The nanobody covered a patch on a DUF3263 domain-containing protein from Actinomycetes where a loop bearing neighbouring tryptophans met helices rich in leucine and arginine. Such a surface offers exposed backbone for hydrogen bonds and nonpolar side chains for packing.

Target sequence: MEHIPAPRDGDEPAPPAAAEPALSEREQQILAFEQKWWKHAGAKEQAIRDTFELSSTRYYQLLNALLDNPAALAHDPVLVGRLRRLRSTRARTRRR

Starting nanobody: QVQLVESGGGLVQAGGSLRLSCAASGRVSDDYAIGWFRQAPGKEREIVGAIRLGLDNPYYADSVRGRVTISRDYAQNTVYLQMNSLKPEDTAVYYCAAYRLSLANSSVDEDSFDYWGQGTQVTVSS

Folding the sequences together gives this model.
Amino acid sequence: MEHIPAPRDGDEPAPPAAAEPALSEREQQILAFEQKWWKHAGAKEQAIRDTFELSSTRYYQLLNALLDNPAALAHDPVLVGRLRRLRSTRARTRRR
Amino acid sequence: QVQLVESGGGLVQAGGSLRLSCAASGRVSDDYAIGWFRQAPGKEREIVGAIRLGLDNPYYADSVRGRVTISRDYAQNTVYLQMNSLKPEDTAVYYCAAYRLSLANSSVDEDSFDYWGQGTQVTVSS
């Protein structure tokens, strides 16, 4: 048994129209958290522990998976698009 | 390289308004943070406010609470600092600064900023 198809409103119920799952509350909280400013180095990592009870390693693992989720892009295209770009370009920092 | 040039400083009466501009050139994209800092004579340089290019969630320091607004002109690649209700203690050299954001770093700490303008003087007379 499979879950329901892609987000095509008004269409007949086409078999391959499986919708991506909606974002959980935790996932939405992570996206909101990514909009915050931090006053110094280390503040974000402490807030991750305080807010989510996660290690930094686990938090970033979840964030990276979330950024690849099409539902996240649909939820906040500007933020997710920007975070995806930050992830994909930082390995080449020597460009001037 | 990112190059930053501030303009718009000058002499203004207390209670007045002034808009500073930060013209950015080079490879400035939505992946950057732009911050405004100021340094009064004999004092340490301090954050005034910051934006992340591509998001509408500016940071403002408590010392300027409710008196400043940071905005962006995408067409001119320029960031503005609008200052209202100016006070003599706002007298300082104002600097525009920038750094490239990462997933782990979105800080307003001065040490995060890699690129700095030369500064523009704002003098508020009583």

All structures and outcomes here were computed rather than measured, with binding judged from models of the complex. Numbering runs sequentially along each chain, without an antibody scheme. Each design was made by mutating the template, meaning the best binder so far.

The first design combined A50G and R52Y in CDR2. Both original residues lay against target W37, and the arginine also hydrogen-bonded to the backbone of target Q35 and K36. The pair was predicted to be harmful. Tyrosine kept the K36 bond and reached target R82 but lost Q35, while glycine scarcely met W37. Either loss could have mattered.

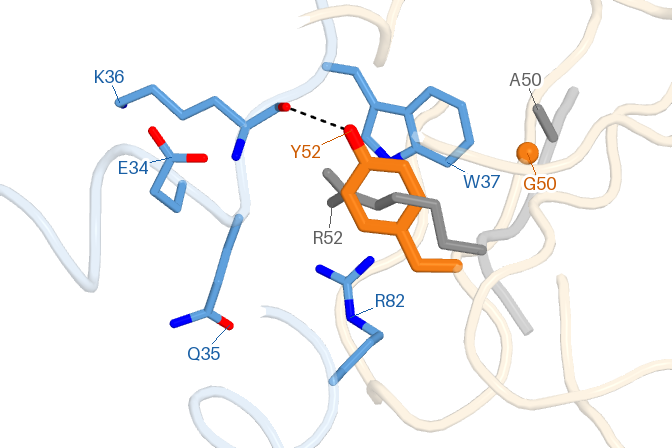
R52Y and A50G are shown near target Q35, K36, W37 and R82, with old side chains gray, new ones orange and target residues blue. In every panel, a dashed line is a polar contact in that particular model; the discussion ignores those that don't recur across predictions.

G54L replaced a CDR2 glycine that only grazed target V78. This mutation was predicted to be helpful and entered the template. Leucine settled against target R85 and L86, and neighbouring binder L55 gained contacts with target R82 and L83. Covering the helix with a nonpolar side chain, where there had been none, probably explained the gain.

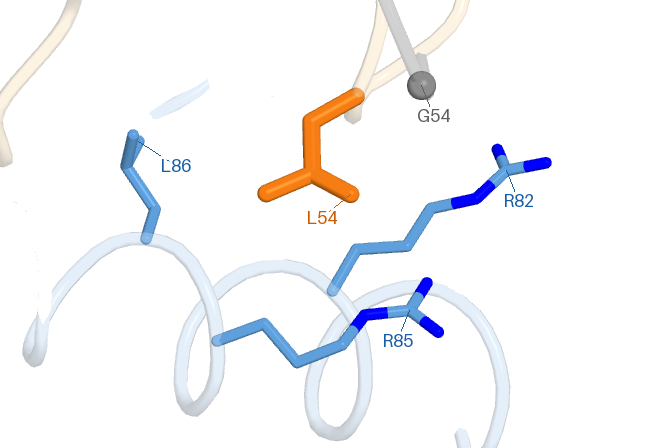
G54L is shown by target R82, R85 and L86, with the old binder laid onto the new pose.

Next came P58L, R100P, S102L and S107A. Binder P58 had brushed target W37, binder R100 and S102 had skimmed the region around target R90, and binder S107 had bonded to the backbone of target W38. The set was predicted to be harmful. Although new contacts formed with target W37, R90 and H40, the serine's bond disappeared, as did a backbone bond from binder N57 to target W37. These losses may have outweighed the gains.

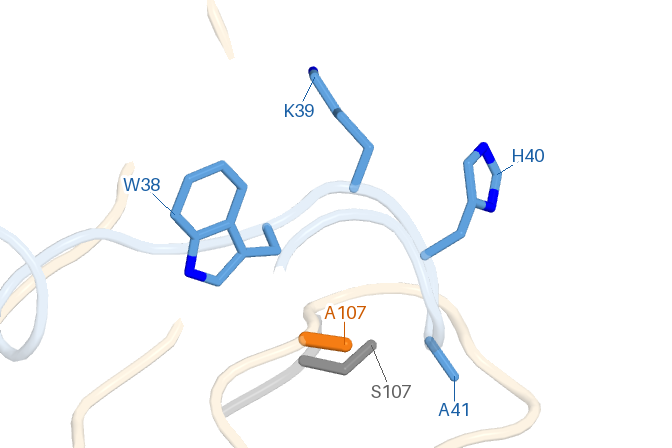
S107A is shown beside target W38, K39, H40 and A41.

D31S, Y59V, Y99V and L103G were tried together. Binder D31 had rested on target T89, and both tyrosines met target W37, Y99 only faintly. Binder L103 had nestled among target L63, L86 and R87, its backbone bonded to target K44. The combination was predicted to be very harmful. The binder could no longer be placed reliably. Removing the leucine's hydrophobic packing was a plausible cause, though it was not tested alone.

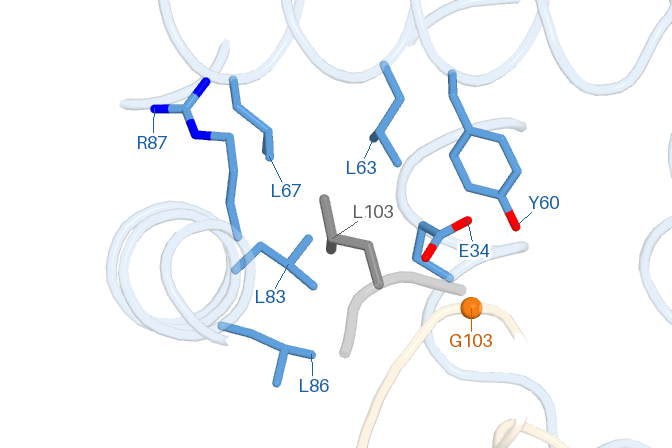
L103G is shown among target L63, L86 and R87, with the variant laid onto the earlier design's pose.

Y99N and R100G shortened CDR3 residues that lightly touched the target, the former at W37 and the latter from T89 to A91. Together they were predicted to be harmful. Neither replacement held a lasting contact, but so little was lost that the contacts did not explain the result.

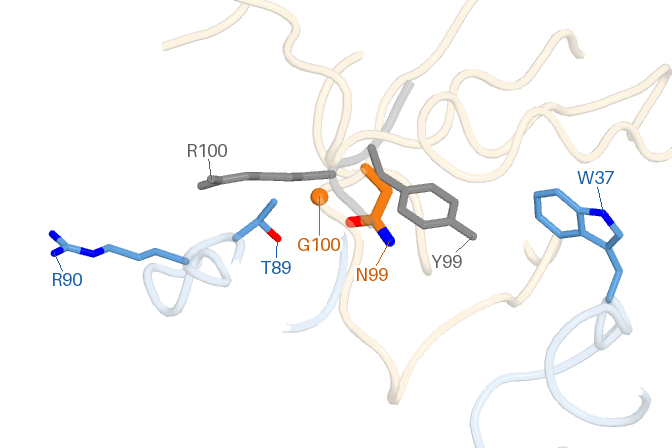
R100G and Y99N are shown with target W37, T89 and R90.

S102P and A104G altered a serine that skimmed target L86, R90 and A91 and an alanine that skimmed target E45 and Y60. The prediction was that this would be harmful. Proline leaned on R90 and the glycine backbone bonded to target K44 and Y60, but binder R52 lost its bonds to the target backbone from E34 to K36. Changing CDR3's flexibility may have disturbed the seating of CDR2.

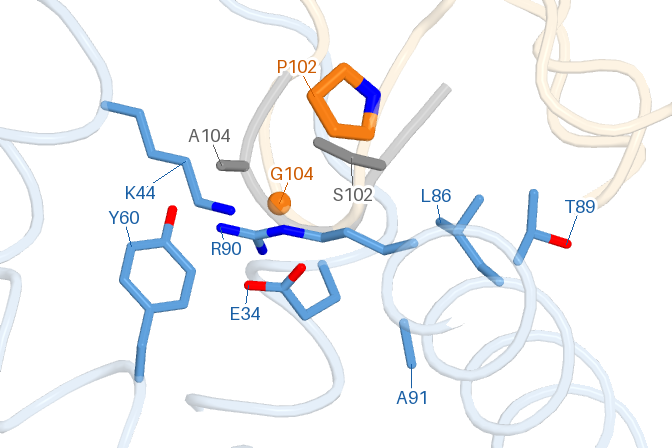
A104G and S102P are shown near target K44, Y60 and R90.

S102W changed that same lightly engaged serine alone. It was predicted to be harmful. Tryptophan lay against target R90 and no contacts were lost elsewhere, leaving the cause unclear. Extra contact alone evidently did not guarantee a better prediction.

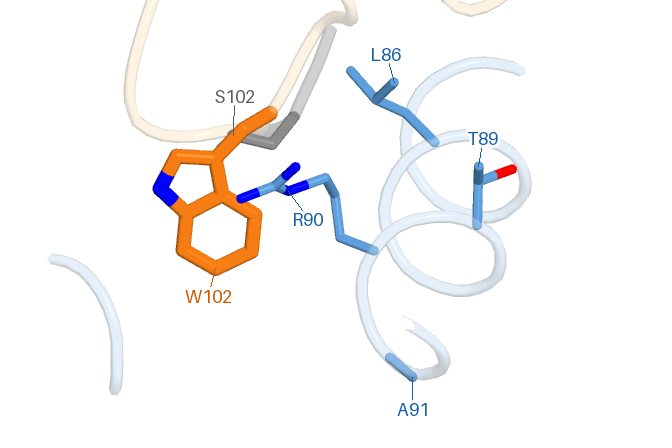
S102W is shown beside target L86, T89, R90 and A91.

Another design carried L55R, Y59W, S102Y and L103I. On the target, the old residues had respectively met R82 and L83, W37, the edge of R90, and the cluster of L63, L86 and R87. This group was predicted to be strongly harmful. Arginine left its predecessor's partners for a salt bridge with target D76, and isoleucine no longer packed against target L86. Poorer coverage of that helix was a likely contributor.

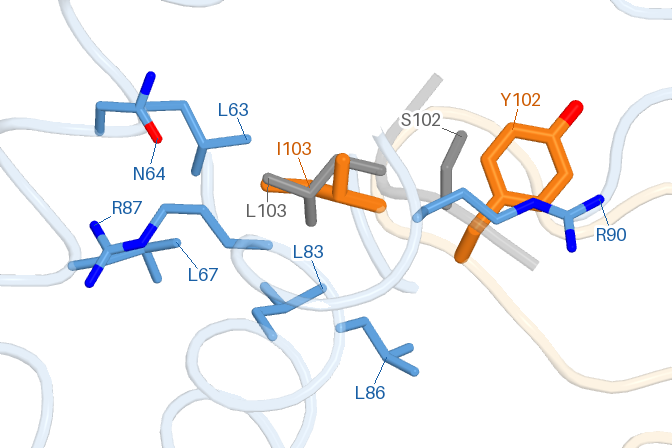
L103I and S102Y are shown with target L63, L86, R87 and R90.

L54S, N57S, L103Y and S112E followed. Both leucines had contacted target L86 and its neighbours, binder N57 had bonded to target Q35 and W37, and binder S112 had no regular partner. The mutations were predicted to be harmful overall. Tyrosine reached target Y60 and L67, but positions 54 and 103 both gave up target L86, and position 57 lost the Q35 bond. The new contacts apparently did not compensate.

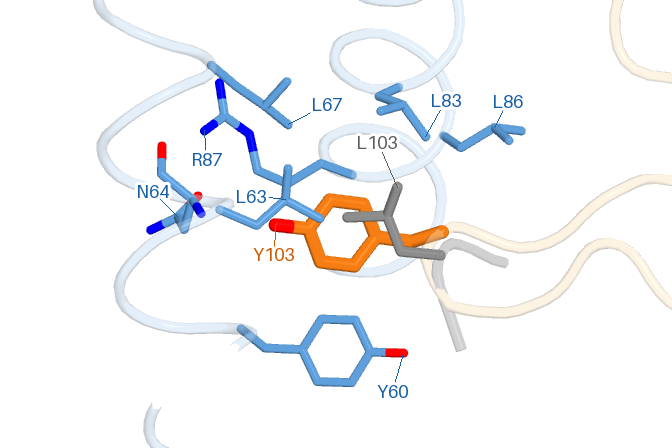
L103Y is shown among target Y60, L63, N64, L67 and R87.

A33L, D56Q, P58T and S112E changed residues with little involvement: binder A33 and P58 grazed target W37, binder D56 grazed target R82, and binder S112 lacked a stable contact. Predicted to be helpful, all four joined G54L in the template. Leucine packed against W37, the threonine backbone bonded to it, and glutamine both bonded to and lay along R82. Glutamate only brushed target A41. Fuller engagement of W37 and R82 probably helped, but no single mutation could be credited.

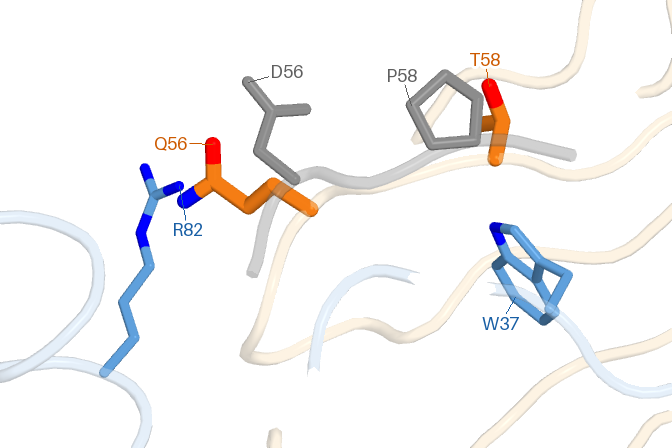
D56Q and P58T are shown with target W37 and R82.

In this template, binder R100 rested on target T93, and binder S106 just reached target W37 and W38. R100Q with S106W was predicted to be harmless but no improvement, so neither was kept. The new tryptophan met both target tryptophans, while binder D109 lost its hold on target H40 and A41, perhaps an even trade.

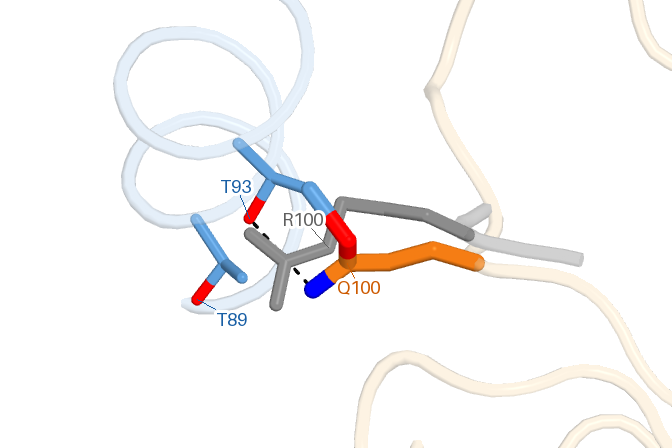
R100Q is shown near target T89 and T93.

R52Y was then paired with L55I. The arginine had bonded to the backbone of target K36 and lain against W37, while the leucine had engaged target R82 and L83. The effect was predicted to be very harmful. Some packing survived, but the K36 bond, the L83 contact and the bonds from binder positions 55 and 56 to R82 vanished. Tyrosine cannot reproduce arginine's hydrogen bonding, and isoleucine branches closer to the backbone than leucine, so either might have spoiled the fit.

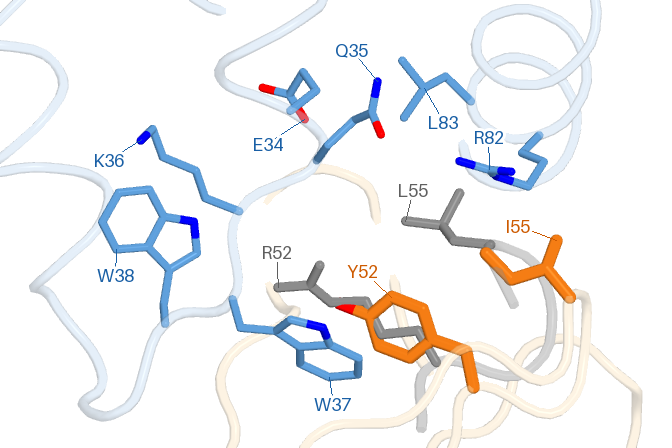
R52Y and L55I are shown beside target K36, W37, R82 and L83.

L55R, now alone, replaced the leucine lying on target R82 and L83. It was predicted to be harmful. Arginine again turned toward target D76 and V78, and binder Q56 lost its grip on R82. The salt bridge to D76 seemed worth less than the arrangement it displaced.

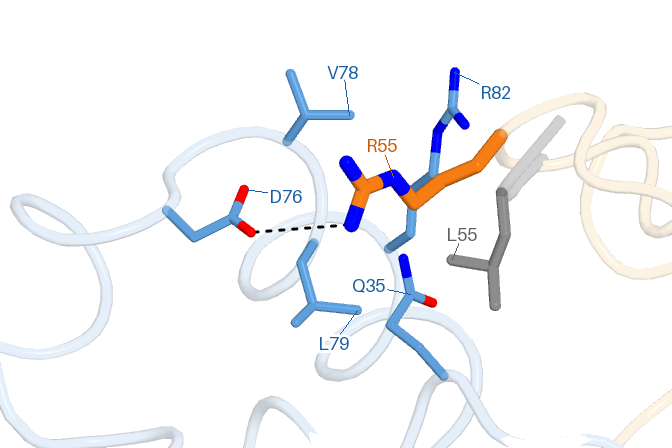
L55R is shown near target D76, V78 and R82, with the old binder laid onto the new pose.

N57R lengthened a residue that bonded to the backbone of target Q35 and rested against W37. This single mutation was predicted to be severely harmful. Arginine still bonded to Q35, though no longer to its backbone, and packing was lost at target W37, L83, L86 and Y60. Such scattered losses suggested that the longer side chain shifted the binder.

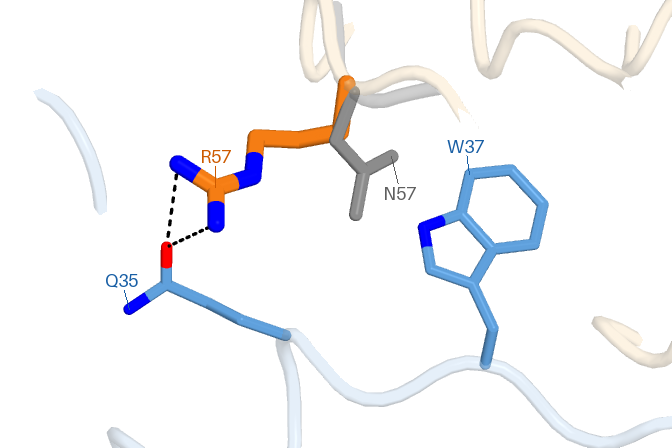
N57R is shown with target Q35 and W37.

T58E and Y59N both changed partners of target W37, the threonine bonding through its backbone and the tyrosine packing. The pair was predicted to be harmless, with about equal standing, and the template stayed. Asparagine retained the packing, while glutamate made only slight contact. New contacts at target T89 and R92 may have offset losses around W37.

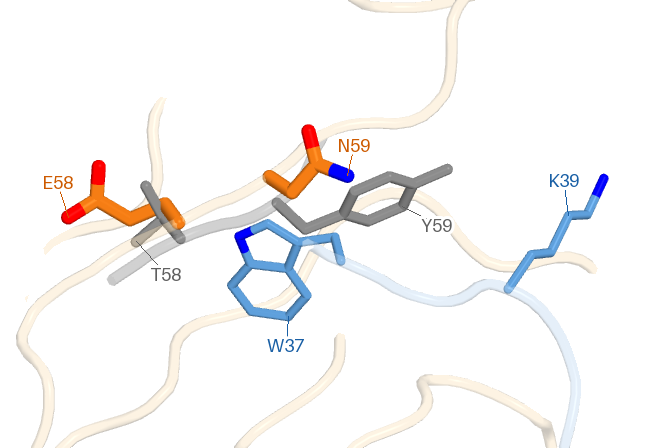
Y59N and T58E are shown beside target W37 and K39.

A50I enlarged an alanine sitting against target W37. The change was predicted to be highly harmful. Isoleucine still touched W37, and binder D109 lost a bond to target A41, hardly enough to explain so large an effect. Crowding was possible, and the earlier design containing A50G was also consistent with a narrow size preference.

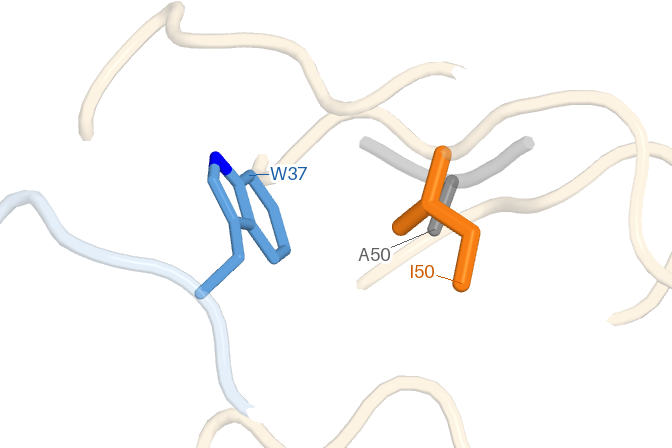
A50I is shown against target W37.

D31G and L101Y replaced residues resting on target T89 and L86, respectively. They were predicted to be helpful, and both were kept. Glycine made no lasting contact, tyrosine stayed on L86, binder Y99 and R100 gained packing on target R92, and binder S107 met target H40. CDR3 may have settled more closely, although either mutation could have caused this.

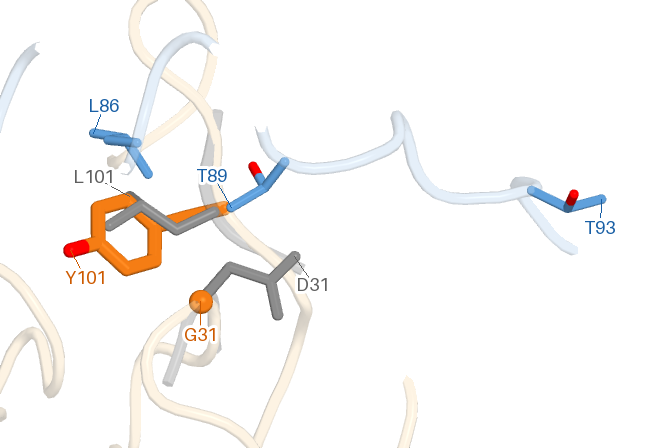
L101Y and D31G are shown with target L86, T89 and T93.

The best design overall therefore carried D31G, A33L, G54L, D56Q, P58T, L101Y and S112E. It was predicted to bind far better than the starting nanobody, with a confidently modelled interface.

Final nanobody: QVQLVESGGGLVQAGGSLRLSCAASGRVSDGYLIGWFRQAPGKEREIVGAIRLLLQNTYYADSVRGRVTISRDYAQNTVYLQMNSLKPEDTAVYYCAAYRYSLANSSVDEDEFDYWGQGTQVTVSS

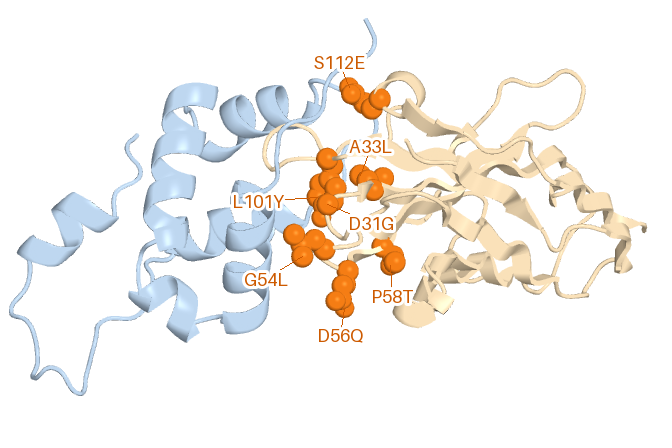
The final complex is shown with the target pale blue, the binder pale orange and side chains that differ from the start as orange spheres.

The predictions favored a binder that held both the target's tryptophan loop and its helical face. Around target W37, they favored a small alanine at binder position 50, with arginine at 52 and asparagine at 57 bonding to nearby target backbone. Binder L33, T58 and Y59 completed that site, though the latter two tolerated replacement. Binder V108 and D109, never mutated, paired with the backbone of target W38 and K39.

On the helices, the predictions favored leucines at binder positions 54, 55 and 103, covering target L63, L83, L86 and the adjacent arginines. The best design also placed a hydrogen-bonding glutamine at 56 and an aromatic ring at 101, while its acidic E112 and D114 formed salt bridges with target R92, although their separate contributions were not established.

The clearest things to avoid were added bulk at binder position 50, arginine at 55 or 57, and tryptophan at 102. Designs replacing binder R52 or L103, or putting glycine or proline into CDR3, also fared poorly, though always with several mutations at once. In general, the predictions favored adding contacts where the existing packing on the helices was preserved.